# Nanobody substitutions against a bacterial 2-on-2 hemoglobin

The target is a bacterial 2-on-2 hemoglobin: MPLGEAEVFDALGPGGFGPLVAAFYRRVRADDLLGPMYPPGEWAQAEWRLRAFLDQRFGGPMAYSERRGHPRLRMRHAPFAIGEPERDRWLALMAAAMEEVAVSDAVTEVVAPFFLMVAEGMRNR

The starting nanobody, numbered sequentially along its chain: QLQLVESGGGLVQAGGSMRLSCAASRNLRLDAMGWHRQAPGKQRELVAKIVQRFIEYADSVKGRFTISRDNTKNTVYLQMNSLKVEDTAVYYCAATDIDIHKDYWGQGTQVTVSS

The predicted pose of the binder on its target:
Amino acid sequence: MPLGEAEVFDALGPGGFGPLVAAFYRRVRADDLLGPMYPPGEWAQAEWRLRAFLDQRFGGPMAYSERRGHPRLRMRHAPFAIGEPERDRWLALMAAAMEEVAVSDAVTEVVAPFFLMVAEGMRNR
Amino acid sequence: QLQLVESGGGLVQAGGSMRLSCAASRNLRLDAMGWHRQAPGKQRELVAKIVQRFIEYADSVKGRFTISRDNTKNTVYLQMNSLKVEDTAVYYCAATDIDIHKDYWGQGTQVTVSS
Repeated sequence: MPLGEAEVFDALGPGGFGPLVAAFYRRVRADDLLGPMYPPGEWAQAEWRLRAFLDQRFGGPMAYSERRGHPRLRMRHAPFAIGEPERDRWLALMAAAMEEVAVSDAVTEVVAPFFLMVAEGMRNR
Repeated sequence: QLQLVESGGGLVQAGGSMRLSCAASRNLRLDAMGWHRQAPGKQRELVAKIVQRFIEYADSVKGRFTISRDNTKNTVYLQMNSLKVEDTAVYYCAATDIDIHKDYWGQGTQVTVSS
């Protein structure tokens, strides 16, 4: 049986989305296209925010809603032009992070459509 | 320079199937690749796109079309099932070099779906 969305957090193992999001943001921080879009002093907050959102979305703790309400990930990048090249770069870096932490095929089948939707939702061009 | 060559188009009856192929002059594992189509008098539209392991389809083809890649042959495929007359178009293979943000297009292959 395929994983349900609420089963993903536990299927990822210790730390839930934490290791994936850490690997992702290490790459974003070094990226020449996406890196400049983030305030320099807020990398830890950006990482916590994405981890907390994904953990909650996929069956983990409710910490994100307790602090933020409904997430508006697109608004974090509102001062910058975000078109198809930026969307594709975001997806490529996420895919590389998923390879690094060895996200299973079962989890990938569930989260990949969601990541595509998240990345497309960040566009303002 | 990257070159893309489409093949596999032609005439097919509605409800039928067809497989398009796109041969690339280099390995495209890390590039964004996809298929677009243009019907007479209409704008070119995305049909399907691969960015590494992420796959996107236009709503109009979801469940009927499948994009896939064979890296050993530098080839991308579009399997088209349950074809409809409105799928009639010239189909273009496209690739985007993500690092330099440059798009490459094939010359296109005609797909005609008869009722």

All structures and outcomes here are computed predictions, and none has been confirmed by experiment.

## 1. F54→P

Does F54→P render the nanobody less effective at binding the target?

Yes, it is predicted to be less effective. The binder's F54, in the CDR2 loop, rests against a hydrophobic patch on the target's helices, made of L91, M94, A95, A112 and F115. With proline, no reliable binding arrangement emerges, plausibly because its small ring covers less surface and constrains the backbone. The starting design remains the current lead.

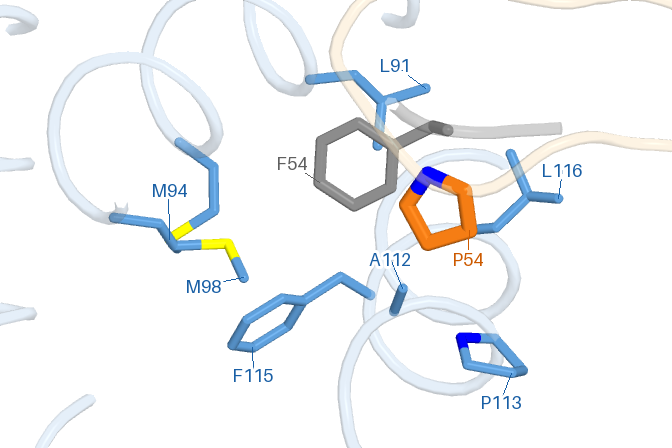
F54→P laid onto the earlier design's pose near target L91, M94, A112 and F115, with the old side chain gray, the new one orange and target residues blue. Dashes in these pictures mark polar contacts in a single prediction; the discussion ignores those that don't recur across predictions.

## 2. F54→Y

Does F54→Y make this nanobody a weaker binder?

Yes, weaker in the prediction. Tyrosine keeps the aromatic ring, yet the binder can no longer be placed on the target with confidence. The added hydroxyl may be costly to bury among nonpolar side chains, and F54 stays.

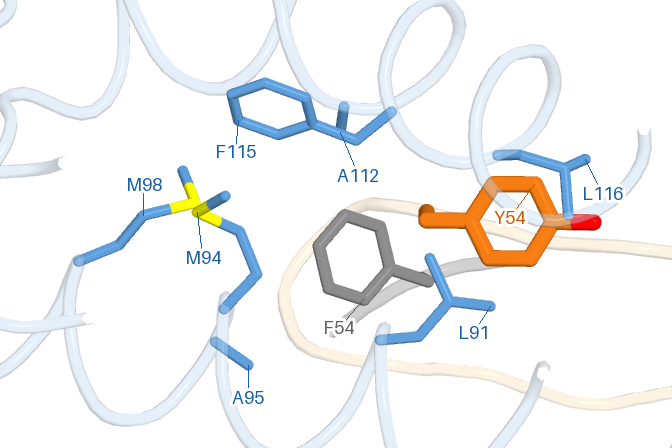
F54→Y beside target L91, M94, A95, A112 and F115.

## 3. V51→I/H101→R

What does V51→I/H101→R do to the interaction with the target?

It tightens the predicted interaction, and this design becomes the current lead. In CDR2, V51 only grazes target D88, L91 and A92, whereas the longer isoleucine settles against D88 and L91. In CDR3, arginine trades histidine's contact with target L33 for a salt bridge to target D32, although it lies near the target's positive R89. The binder's I98 also gains contact with target D88. Fuller packing and the new charge pair could both help, but their contributions cannot be separated.

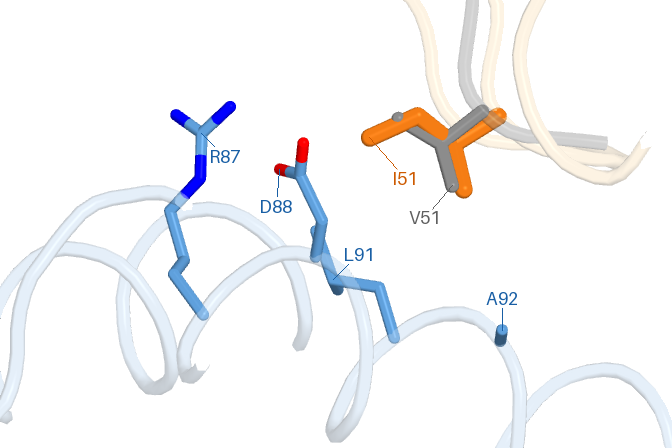
V51→I beside target R87, D88, L91 and A92.

## 4. I51→K/I55→L

Does the I51→K/I55→L design gain or lose affinity compared with the current lead?

It loses a great deal of predicted affinity, and neither substitution is kept. In the lead, I51 lies against target D88 and L91, while I55, also in CDR2, just brushes target L116. The variant has no dependable modelled placement. A charged lysine at a packing position is a likely culprit, though leucine may share the blame.

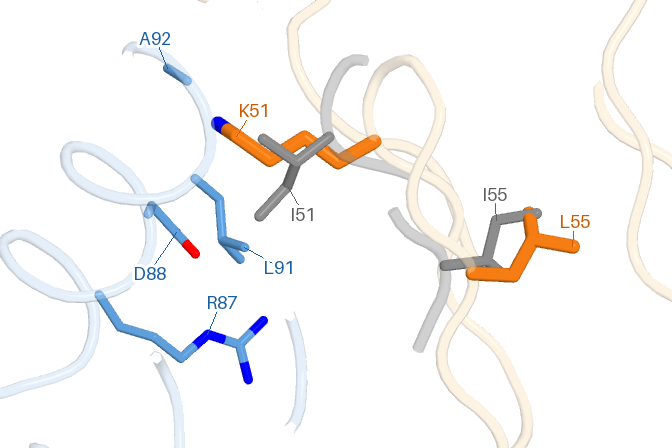
The I51→K/I55→L design near target R87, D88, L91 and A92.

## 5. Q52→R

Does Q52→R leave the binder less effective?

No, it is predicted to be about equally effective. Q52 in CDR2 touches target A95, and arginine keeps that contact, reaches A96 and forms a salt bridge with target E99. The cost of taking water away from the charges and ordering a long side chain may cancel the benefit. The lead keeps Q52.

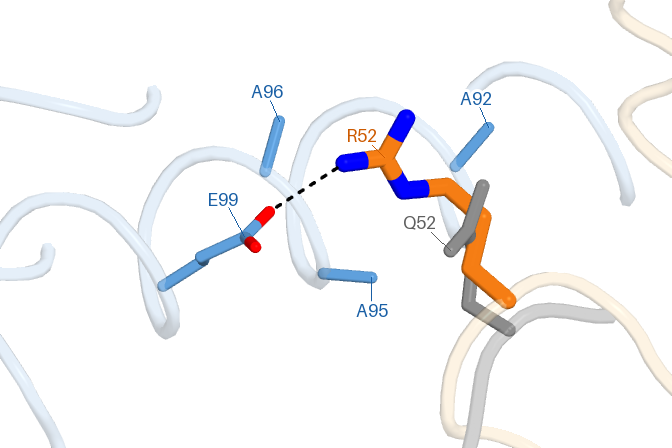
Q52→R beside target A92, A95, A96 and E99.

## 6. F54→Y

Does F54→Y make a weaker binder with I51 and R101 in place?

Yes, modelled binding is weaker. The lead's phenylalanine meets target L91, M94, A95, A112, F115 and L116, while tyrosine retains only L91, A112 and F115. This suggests that the hydroxyl keeps the ring from seating fully in the patch. The lead is unchanged.

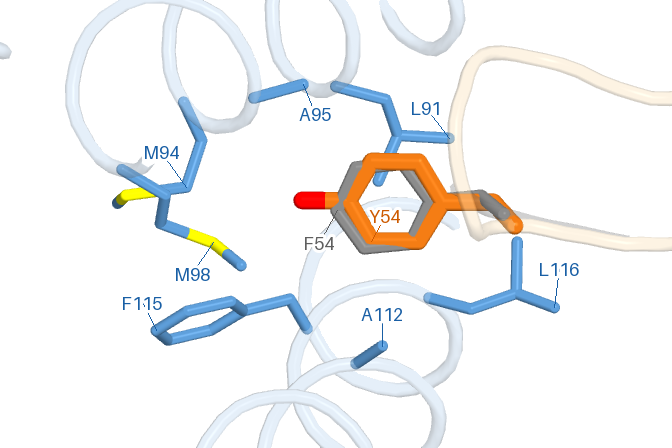
F54→Y among target L91, M94, A95, A112, F115 and L116.

## 7. F54→M

What does F54→M do to the interaction?

It loosens the computed interaction and is not carried forward. Methionine still meets target L91, M94, A95 and F115 and adds M98, but it gives up A112 and L116. Hydrophobicity alone seems insufficient here, perhaps because a flexible chain fills the site less well than a flat, rigid ring.

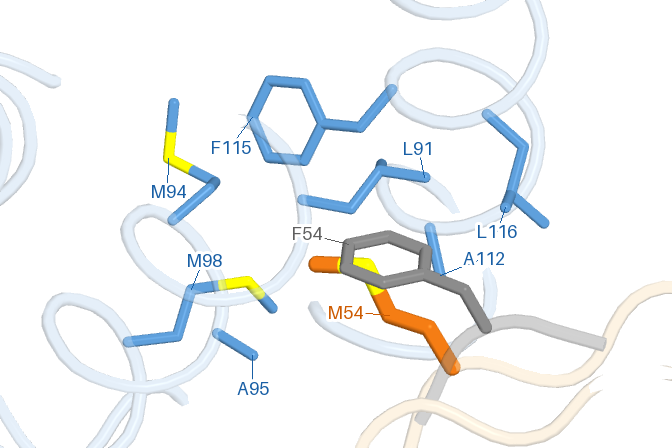
F54→M among target L91, M94, A95, M98, A112 and F115.

## 8. R101→Y

Does R101→Y gain or lose affinity relative to the current lead?

It loses predicted affinity, so R101 stays. Tyrosine lies against target L33, as the original histidine does, and the salt bridge to target D32 disappears. Arginine's reach and charge may suit this spot better than a ring does, even with target R89 close by.

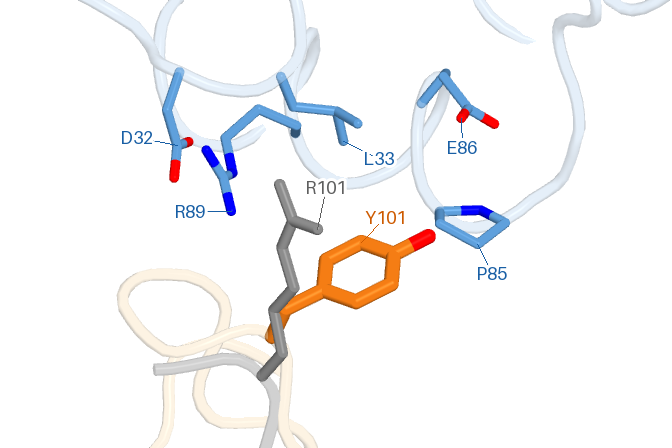
R101→Y beside target D32, L33, P85 and R89.

## 9. R29→I

Does R29→I render the binder less effective?

Yes, it is expected to bind less well, and R29 is retained. Neither residue at this CDR1 position holds a consistent target contact in this comparison, so the contacts do not explain the loss. In the starting design, however, R29 pairs with target E99, an attraction that isoleucine cannot offer.

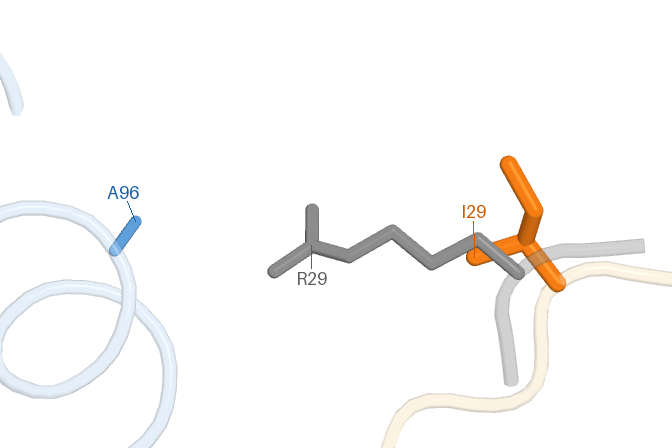
R29→I near target A96.

## 10. R53→K

Does R53→K make this nanobody a weaker binder?

No, it is predicted to be a stronger one, and it becomes the current lead. Both side chains at this CDR2 position form a salt bridge with target D105 and rest on target T108, and lysine actually loses arginine's hydrogen bond to T108. Its smaller charged tip may fit more easily, but the contacts do not account for the gain.

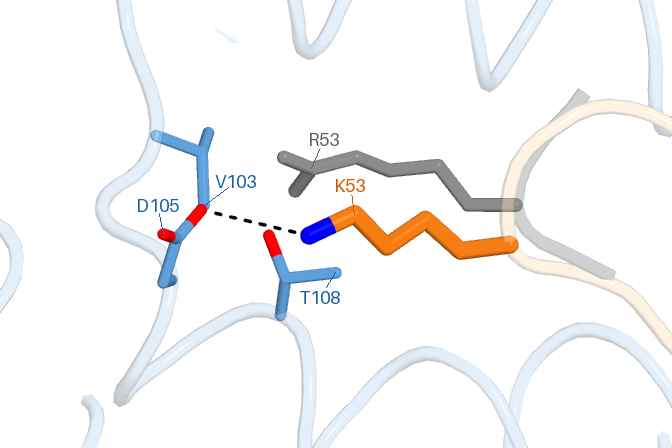
R53→K beside target V103, D105 and T108.

## 11. I51→N

What does I51→N do to the interaction?

It greatly loosens the modelled interaction. Isoleucine presses against target D88, L91 and A92, whereas asparagine only skims L91, A92 and A95. Nearby binder residues adjust: Q52 loses target A95, K53 picks it up, and E56 meets target L116 and sits farther from target E84 and E120. None of this appears to replace the nonpolar packing of I51, which stays.

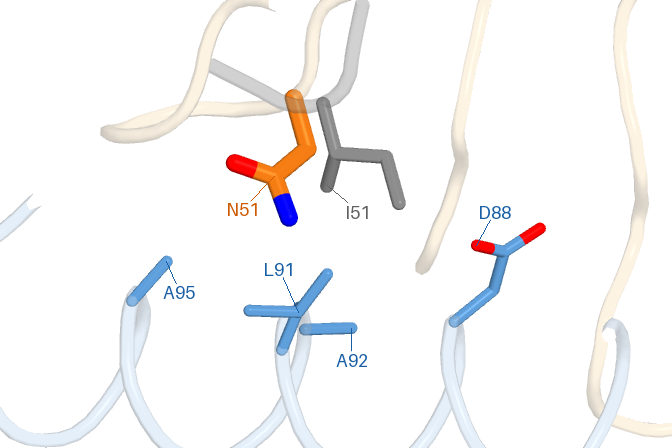
I51→N beside target D88, L91, A92 and A95.

## 12. F54→V

Does the F54→V design gain or lose affinity?

Its predicted affinity falls sharply, and it is set aside. The lead's ring spans target L91, A95, A112 and F115, but the valine design finds no convincing position on the target. Although hydrophobic, valine is probably too short to reach across the patch.

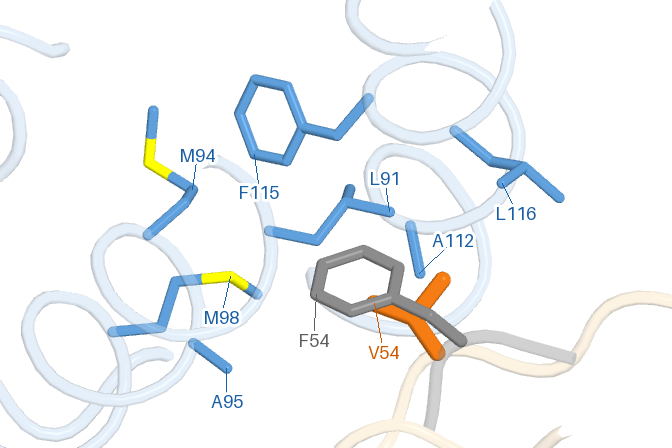
F54→V among target L91, A95, A112 and F115.

## 13. F54→D

Does F54→D make the nanobody less effective at binding?

Yes, far less effective by prediction. The ring's contacts with target L91, A95, A112 and F115 give way to a complex too uncertain to interpret. Aspartate is short and charged, which would leave the patch poorly covered and put a charge in oily surroundings. The lead stands.

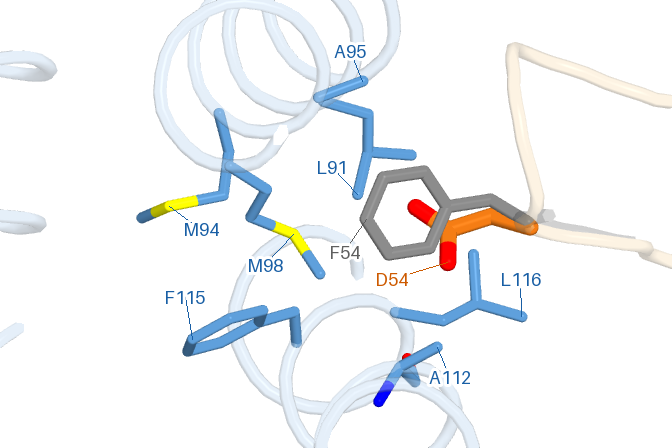
F54→D laid onto the earlier design's pose, near target L91, A95, A112 and F115.

## 14. R29→K/F54→Y

Does R29→K/F54→Y produce a weaker binder?

Yes, computed binding is weaker, and both substitutions are dropped. In this lead R29 forms a salt bridge with target E99, which lysine fails to hold despite its positive charge. Y54 hydrogen-bonds to the backbone of target L91 and touches L91 and A112, but loses A95 and F115. Either change could contribute, although tyrosine alone is already unfavorable in earlier designs.

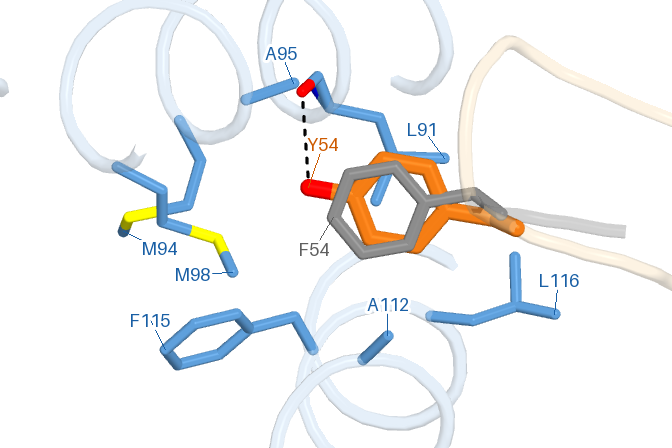
F54→Y from the paired substitution, beside target L91, A95, A112 and F115.

## 15. F54→L

What does F54→L do to the interaction?

It loosens the predicted interaction, so F54 remains. Leucine keeps target L91, A95 and A112 and adds M98, but loses the aromatic F115. The binder's E56 also meets target L116 and moves away from target E84. Like methionine, leucine seems only a partial stand-in for the ring. Since methionine keeps F115 and still falls short, overall shape probably matters more than that one contact.

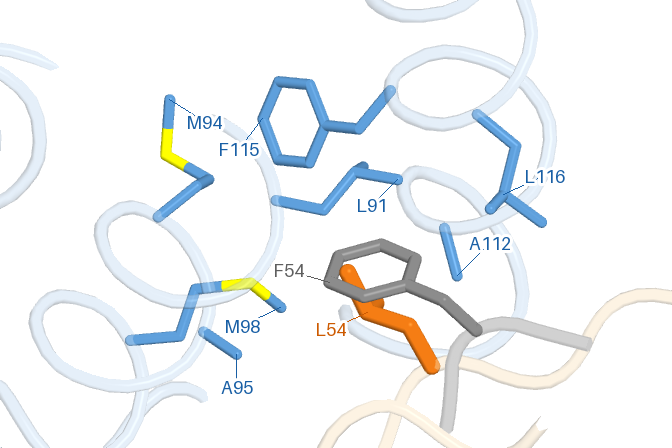
F54→L among target L91, A95, M98, A112 and F115.

## 16. L28→V

Does L28→V gain or lose affinity compared with the current lead?

It gains a great deal of predicted affinity and takes over as the lead. Neither leucine nor valine at this CDR1 position has a lasting contact with the target. Elsewhere in the binder, F54 regains target M94, R101 meets target P85, and E56 is no longer near the like-charged target E84. Valine may alter how the loops sit, but that indirect effect is only an inference.

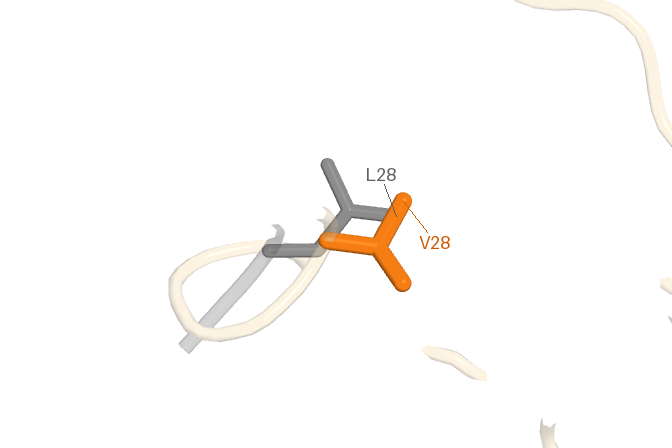
L28→V, with no target residue close enough to be drawn.

## 17. I51→Y

Does I51→Y render the binder less effective?

Yes, it is modelled as far less effective, and I51 is kept. Tyrosine touches target L91 and A92 in place of D88 and L91, while the binder's F54 loses target M94, A95 and F115. The bulky ring appears to push F54 out of its seat, spoiling packing beyond its own position.

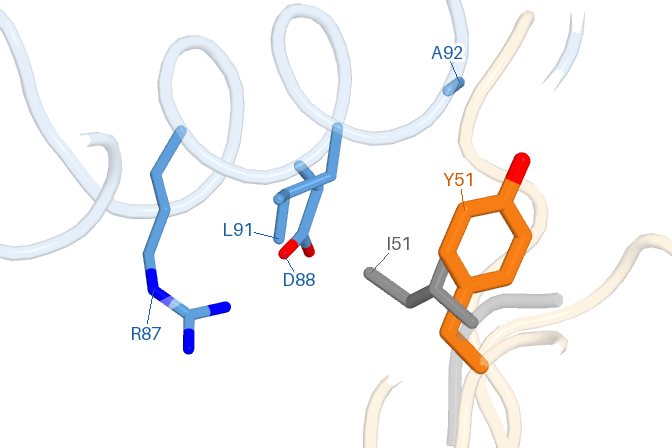
I51→Y beside target R87, D88, L91 and A92.

## 18. R29→N

Does R29→N make this nanobody a weaker binder?

Yes, it is predicted to be weaker, leaving the lead as it is. The salt bridge to target E99 goes, asparagine makes no regular contact in its place, and the binder's I98 loses target A92. A short, neutral side chain presumably lacks both the reach and the charge to engage E99.

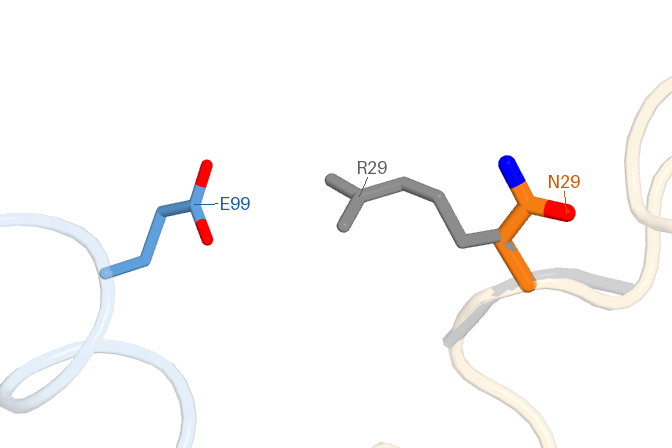
R29→N near target E99.

## 19. A32→D

What does A32→D in the binder do to the interaction?

It greatly loosens the predicted interaction, and alanine stays. This small CDR1 residue lightly touches target D88, so aspartate puts one negative charge beside another. In CDR3, I98 loses target D88 and R89, and D99 loses its backbone hydrogen bond to R89, while the binder's K53 gains target A95 and M98. Repulsion plausibly tips CDR3 away from the target helix.

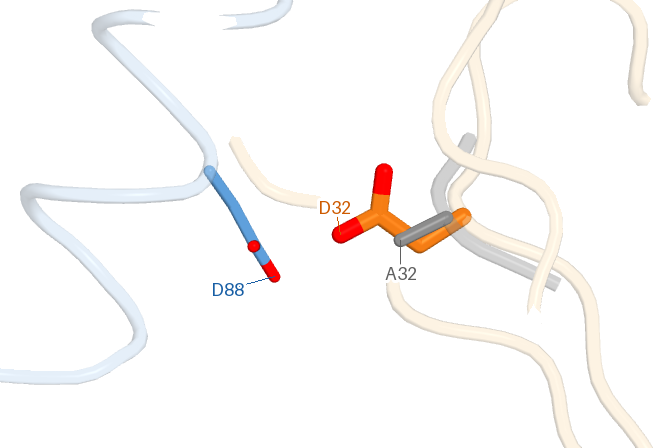
The binder's A32→D beside target D88.

## What does this target want from a binder?

The best design overall is design 16, which carries L28→V/V51→I/R53→K/H101→R. It is predicted to bind far better than the start, and its interface is modelled with confidence.

Its sequence is: QLQLVESGGGLVQAGGSMRLSCAASRNVRLDAMGWHRQAPGKQRELVAKIIQKFIEYADSVKGRFTISRDNTKNTVYLQMNSLKVEDTAVYYCAATDIDIRKDYWGQGTQVTVSS

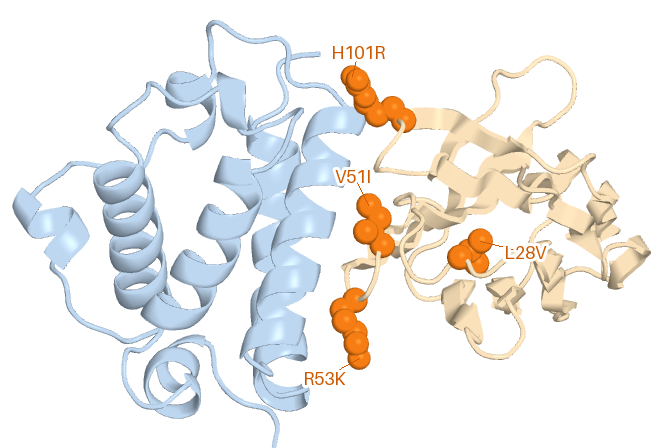
The whole final complex, with the target pale blue, the binder pale orange and the side chains that differ from the start as orange spheres.

The predictions favor a closely fitted hydrophobic core in CDR2. Phenylalanine at binder position 54 covers target L91, M94, A95, A112 and F115, and it outranks every replacement tried. Position 51 suits a medium-sized nonpolar side chain, isoleucine, against target D88 and L91.

Around that core, the favored design pairs opposite charges: binder R29 with target E99, binder K49 with target E84 and D88, and binder E56 with target R87. In CDR3, I98 and D99 make backbone hydrogen bonds to target R89. Of these binder residues, only R29 is tested by substitution. The predictions also prefer lysine to arginine at 53, valine to leucine at 28, and arginine to tyrosine at 101. R101 ends up against target L33 and P85, without its earlier salt bridge.

The predictions argue against proline and small, flexible or polar replacements at 54, polar or bulky residues at 51, an acid at 32 facing target D88, and giving up arginine at 29. They favor preserving the fit of I51 and F54 over simply adding salt bridges or hydrogen bonds.